# Fitting a minibinder to a phage head-tail adapter protein

The target was a phage head-tail adapter protein from Bacteroidota, or possibly one domain of it. The site lay across several strands and an adjoining loop, and the binder was a helical miniprotein of 76 residues. All structures and binding outcomes here were computed, not measured.

Target sequence: MRAGLLTDTISFYSISNTKSSSGAIIKNKTLVINSRCQVLKNTGKNGVLNSEEFNSNLLEVKVRYNPIINETLIVLLRGKTYKIENIFLNKKDNSYSISLKKVDE

Starting binder: SNFWKKAFLRAFNEGYGEDAMRIFFENAEGLSEKEIIEFYEKYPVMIAYYLKEIVKKNGKDKKVYRILKEQIKKHQ

The predicted pose of the binder on its target:
């Protein structure tokens, strides 16, 4: 994978729930890994060319392969939080293509 | 000297987490046990993950490895 294309910082967090002494659910966010990524533009190369619902809440990114990254993680990218919709392994350059959906809030 | 801690933070803040962890493990033997634990508490998942890889490559039986293995057990 070409390093010159990795222009952004991306962070992956795991979320776990614990209970407070009062019984309330507390969500705990733990950093899993920091990496560099390439933010991919929506090019229509997957076949929706005639109409594409504009979806500013969706991003695709490319990162170096790391087995610690999985679909349960939450992503911070460019100050916004995303959940992972899909991870695809590109064996040619040993990278992940990750589909992200913005989390409201 | 704490010069490497500045390099660690720069690499981490720029999204080079692998390089940041390499810098930590290359220099952590000079830290006190308290300082090693403080690093682990900030970066528990990255340290635990890279400890496994570093021990595979470099062998075992350093102070830092023993301290971190204990912290990982407590964290589980």
């Amino acid at each position: 994978m070409r390093a010159g294309l990795l222009t952004d910082t991306i962070s992956f967090y795991s979320i776990s729930n614990t209970k407070s002494s009062s019984g309330a659910i507390i969500k705990n966010k733990t950093l899993v890994i920091n990496s560099r990524c390439q933010v991919l533009k929506n090019t229509g190369k997957n076949g929706v060319l005639n109409s594409e619902e504009f979806n500013s809440n969706l991003l695709e990114v490319k990162v170096r392969y790391n087995p610690i990254i999985n679909e349960t993680l939450i992503v911070l990218l460019r100050g916004k939080t995303y959940k992972i919709e899909n991870i695809f392994l590109n064996k040619k350059d040993n990278s992940y293509s990750i589909s992200l959906k913005k989390v409201d809030e | 000297s704490n010069f490497w801690k500045k390099a660690f933070l720069r690499a981490f803040n720029e999204g080079y987490g692998e390089d940041a962890m390499r810098i930590f493990f290359e220099n952590a033997e000079g830290l006190s046990e308290k300082e090693i634990i403080e690093f682990y508490e900030k970066y528990p998942v990255m340290i635990a993950y890279y400890l496994k890889e570093i021990v595979k490559k470099n062998g075992k039986d350093k102070k830092v490895y023993r301290i971190l293995k204990e912290q990982i057990k407590k964290h589980q």

At the start, the binder's F12, E14, G15 and Y16, in helix 1 and the following loop, met the target's T9, L31, N34 and R36, largely through backbone hydrogen bonds. On binder helix 4, V45 and M46 rested on the target's V32 and I33, while Y49 reached target loop residues N66 and I68.

Each mutant was made from the best design so far, and its mutations were kept only if predicted binding improved. All mutations were in the binder.

## The contacts around target R36, V32 and N66

Given N13A+G15E, the mutant was expected to fall short of the starting design in binding the target. N13, in helix 1, had only grazed target T9, whereas loop residue G15 had formed a backbone-to-backbone hydrogen bond with target R36. The mutant could not be placed reliably. Glycine permits close approaches and backbone angles that glutamate resists, although either mutation could have been responsible.

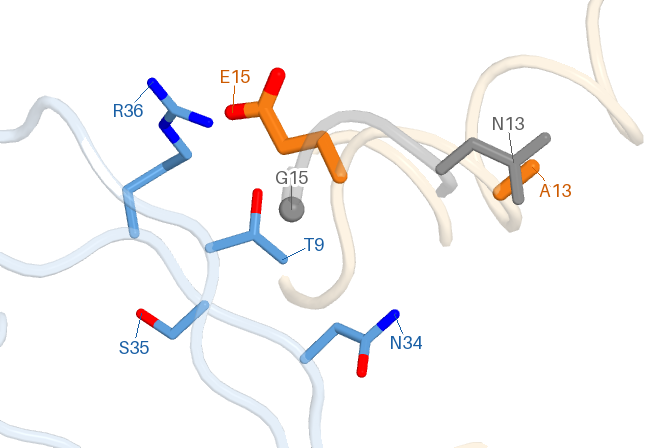
G15E and N13A laid onto the earlier pose near target T9, N34 and R36, with old side chains gray, new ones orange and target residues blue. The close-ups each come from a single predicted structure, whose polar contacts are dashed; a bond that most other predictions lack is treated as absent in the text.

With Y16R+Y49E in place, predicted binding fell. Y16 had lain against target R36, and Y49 had hydrogen-bonded to target N66 while touching I68. No dependable pose emerged. Arginine could repel R36, and glutamate would cover I68 poorly, but the two effects were not separated.

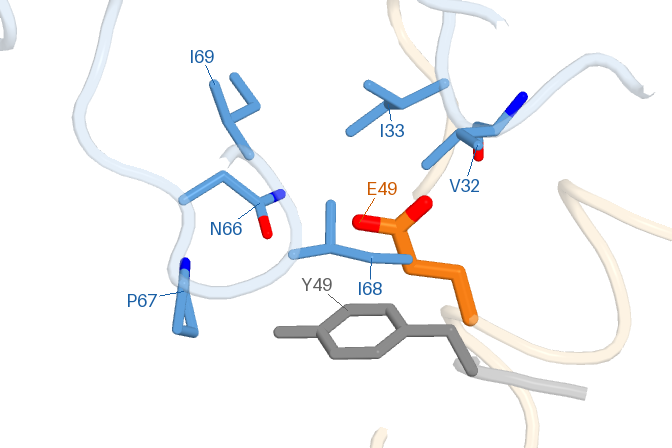
Y49E laid onto the earlier pose near target N66, P67 and I68.

The V45Y mutant was a worse predicted binder than the starting design. Valine in helix 4 had made a compact, nonpolar contact with target V32. With the larger tyrosine the binding arrangement was uncertain, so no new contacts were available to explain the decline.

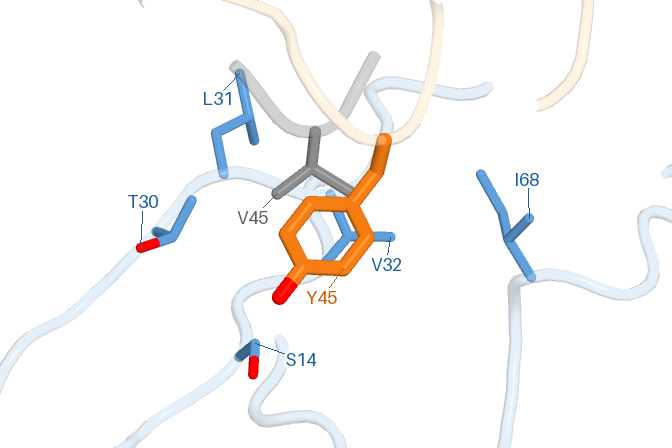
V45Y beside target S14, T30 and V32.

According to the prediction, the G15Y mutant bound less well than the starting design. The backbone bond from G15 to target R36 gave way to an unresolved pose. Since this mutation came alone, it suggested that the loop needed glycine's small size or flexibility to lie against the strand.

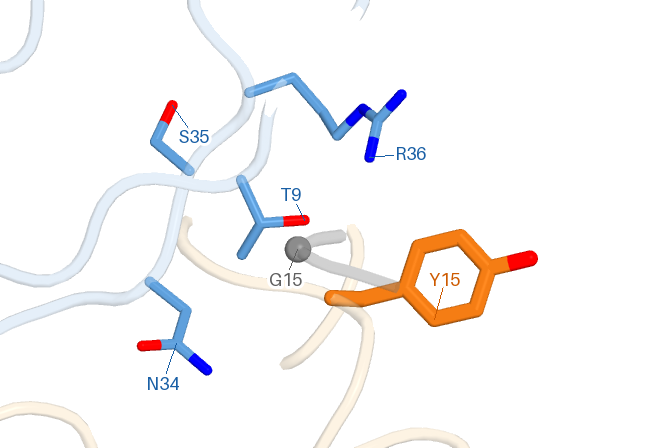
G15Y laid onto the earlier pose near target N34, S35 and R36.

Given Y43S+Y49G, binding was expected to weaken. Y43, in the loop before helix 4, had brushed target L31, and Y49 had engaged N66 and I68. The mutant's position was unclear. Removing both rings sacrificed potential contact surface, and a glycine may also have loosened the helix.

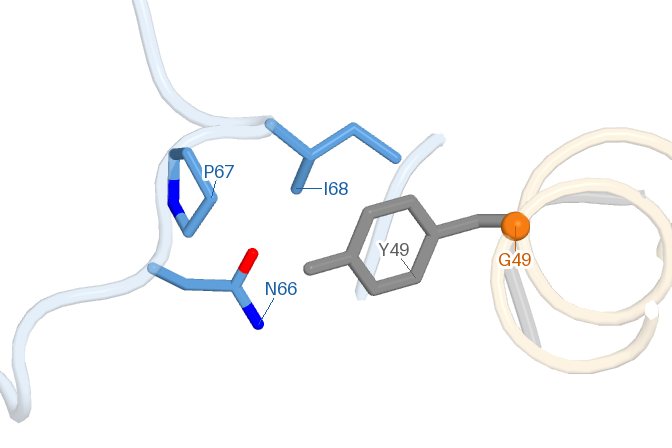
Y49G laid onto the earlier pose beside target N66, P67 and I68.

With Y16A+M46Y in place, modelled binding dropped. Y16 had covered target R36 and M46 had nestled against I33, but the mutant had no trustworthy placement. Alanine offers little to an arginine, and tyrosine is less adaptable than methionine, so either could have hurt.

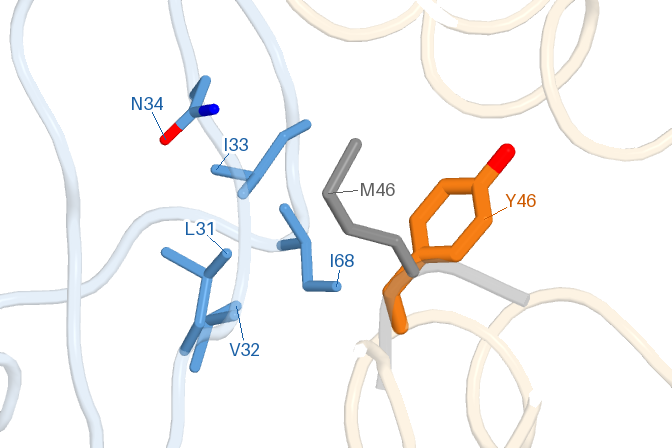
M46Y near target V32, I33 and I68.

For Y16H+P44K, the model indicated a poorer binder than the starting design. Y16 had rested on target R36, and P44, at the start of helix 4, had lightly touched T30. The pose was again uncertain. A smaller ring at 16 or the loss of proline's rigidity might account for this.

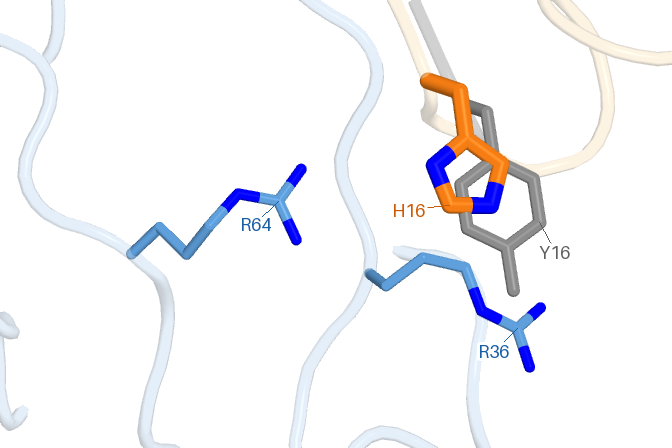
Y16H laid onto the earlier pose beside target R36 and R64.

## Along the target strand from T30 to N34

According to the prediction, the F12N mutant bound far better than the starting design, and it became the best design so far. In helix 1, phenylalanine had leaned on target L31 and N34, with a backbone hydrogen bond to N34. Asparagine kept that bond and added another to N34, a natural pairing for two amides.

Elsewhere, binder Y43 settled against target L31, V45 against T30 and Y50 against I33. Removing the bulky ring may have let the binder sit more snugly along the strand.

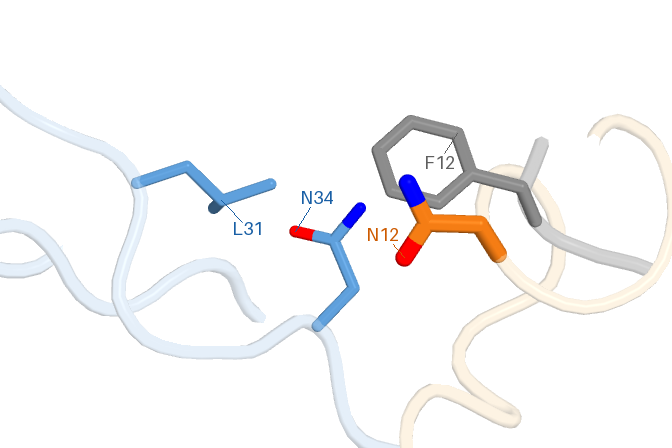
F12N beside target L31 and N34.

Given V45K, the mutant was expected to bind less well than the best design so far. Valine had touched both target T30 and V32, while lysine retained only V32. A flexible, charged chain probably covered this patch less effectively.

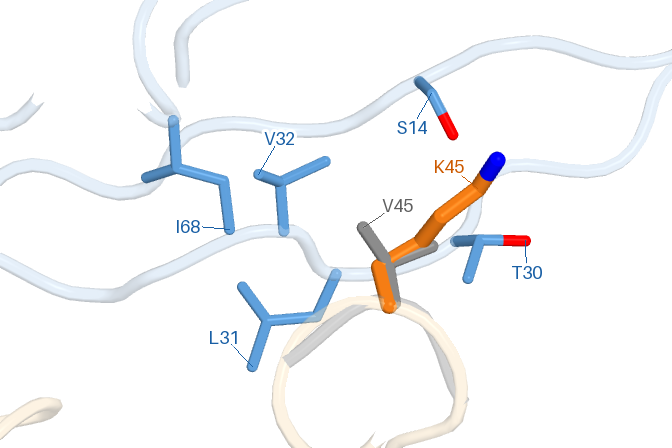
V45K near target T30 and V32.

With N12T+E14Q in place, predicted binding fell sharply. N12 had made its hydrogen bonds to target N34, and the backbone of E14 had bonded to T9 and R36. The mutant could not be positioned with confidence. Threonine lacks asparagine's amide, and glutamine removes a negative charge near R36, so the cause remained ambiguous.

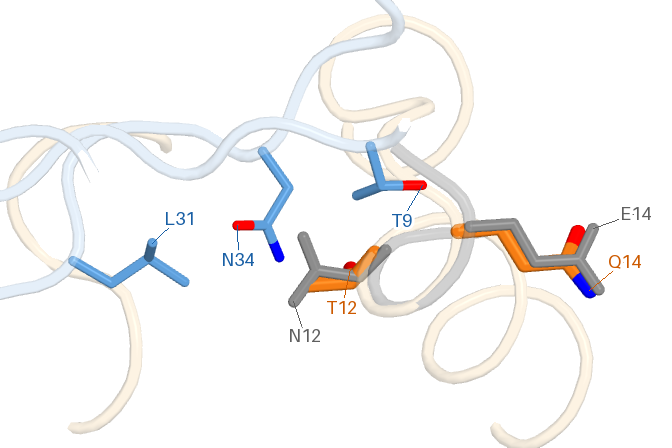
E14Q and N12T near target T9, L31 and N34.

The V45F mutant was a weaker predicted binder than the best design so far. Phenylalanine kept valine's contacts with target T30 and V32 and extended to S14. Binder Y49 gained target P67, while M46 lost V32. The wider reach did not pay, perhaps because the ring approached the hydroxyl of S14 without offering a hydrogen bond.

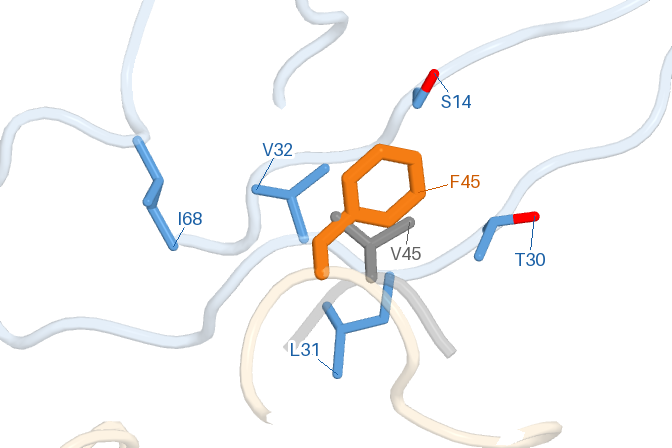
V45F beside target S14, T30 and V32.

According to the prediction, the G30K+V45Y mutant bound better than the best design so far, and both mutations were carried forward. Binder position 30, in helix 2, had no lasting target contact with either residue. Y45 kept valine's contacts with target T30 and V32, reached S14 and hydrogen-bonded to it. Binder Y49 gained P67, while M46 lost V32 and Y50 lost I33.

The hydroxyl that phenylalanine lacked offered a plausible explanation. Yet V45Y alone had lowered predicted binding in the starting design, so any benefit probably depended on N12, K30 or both. Lysine may itself have helped by steadying the helix.

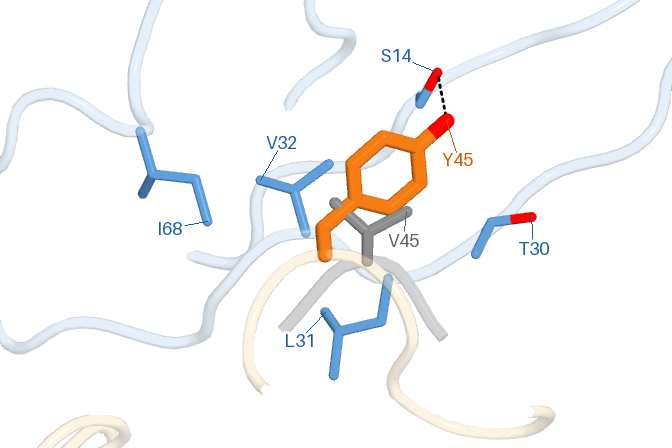
V45Y beside target S14, T30 and V32.

## Helix 4 and the region around helix 1

Given Y45L+Y49E, the mutant was expected to fall far short of the best design so far. Y45 had spanned target S14, T30 and V32, and Y49 had lain against P67 and I68. No reliable pose remained. Leucine cannot bond to S14 through its side chain, and glutamate is a poor match for nonpolar loop residues, though their shares of the loss were unknown.

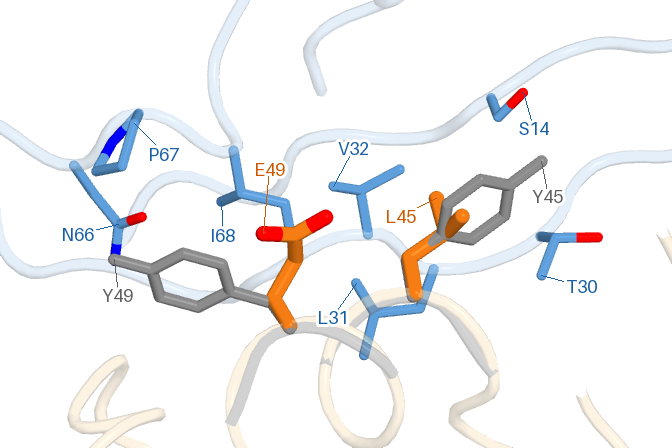
Y45L and Y49E laid onto the earlier pose near target S14, T30, V32, P67 and I68.

With L9E in place, predicted binding stayed about level, and the mutation was not kept. Neither leucine nor glutamate at this helix 1 position touched the target consistently, which probably explained why the added charge mattered so little.

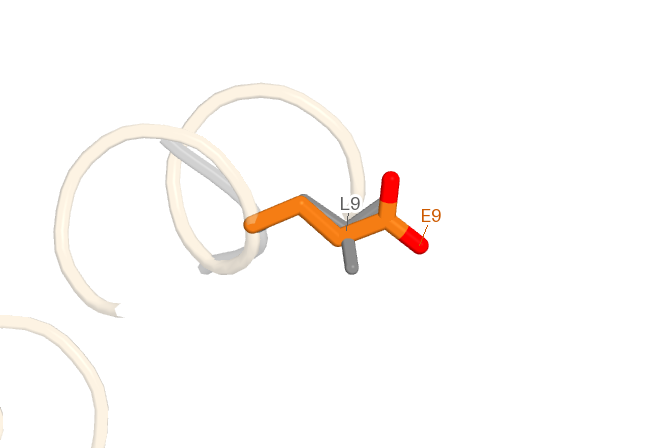
L9E, with no target residue close enough to be drawn.

The R10K+G17A mutant was a better predicted binder than the best design so far and took its place. Position 10, in helix 1, made no persistent target contact before or after. In helix 2, G17 had only skimmed target N34, whereas A17 sat against I33. Binder Y49 also came to rest on N66. Alanine's methyl group suits an isoleucine neighbour and favors a helix, but this pair did not isolate its effect.

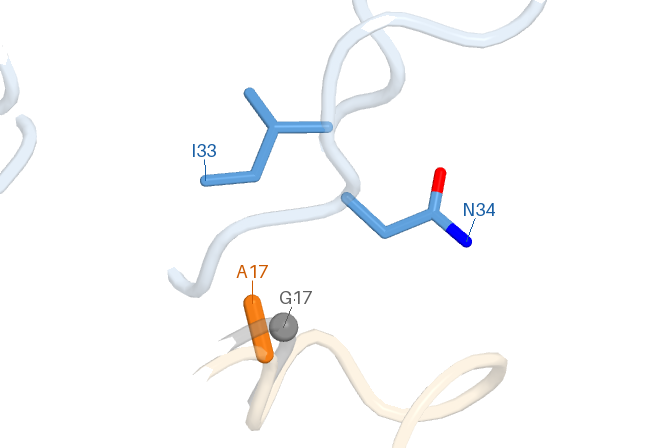
G17A beside target I33 and N34.

According to the prediction, the A17G+Y49H mutant bound less well than the best design so far. Restoring glycine exchanged the I33 contact for a faint one with target N34. Histidine kept tyrosine's contacts with P67 and I68 and met N66 through a hydrogen bond instead of packing. The decline fitted a useful role for A17, although the smaller ring at 49 could also have contributed.

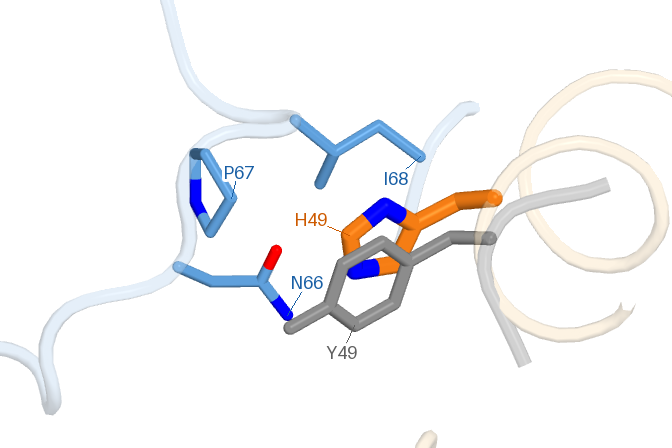
Y49H beside target N66, P67 and I68.

Given P44S, binding was expected to be far weaker than that of the best design so far. Proline had by now been resting against target T30, and with serine the pose became uncertain. This single mutation suggested that proline's ring supplied a useful contact, shaped the start of helix 4, or both.

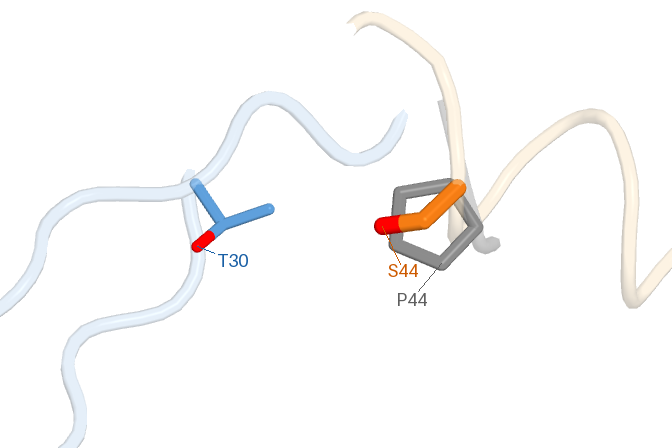
P44S beside target T30.

## The assembled interface

The best design overall carried R10K+F12N+G17A+G30K+V45Y. It was predicted to bind far better than the start, with a confidently modelled interface.

Final binder: SNFWKKAFLKANNEGYAEDAMRIFFENAEKLSEKEIIEFYEKYPYMIAYYLKEIVKKNGKDKKVYRILKEQIKKHQ

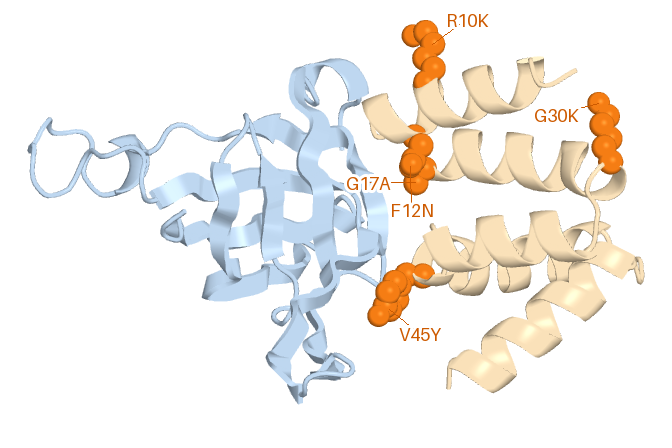
The whole final complex, with the target pale blue, the binder pale orange and side chains that differ from the start shown as orange spheres.

## What this target wants from a binder

The predictions favored a close backbone fit along the target's strands, with binder N12 bonding to N34, E14 to T9 and R36, and G15 to R36. Asparagine at 12 gave the clearest single gain, although only its backbone bond appeared in the final model. Position 15 favored glycine, and Y16 covered R36. Small, nonpolar A17 fitted against I33, though it was never tested alone.

In and just before helix 4, the predictions favored rings and nonpolar surface: binder Y43 on target L31, P44 on T30, M46 on I33, and Y49 across N66, P67 and I68, with Y50 hydrogen-bonding to N66. Y45 covered T30 and V32 and bonded to S14, but was favored only alongside N12 and K30.

The predictions argued against bulk at 15, serine at 44, and lysine or phenylalanine at 45. Every mutant that replaced Y16 or Y49 also had weaker predicted binding, but each carried a second mutation, so the case for keeping those tyrosines was less direct.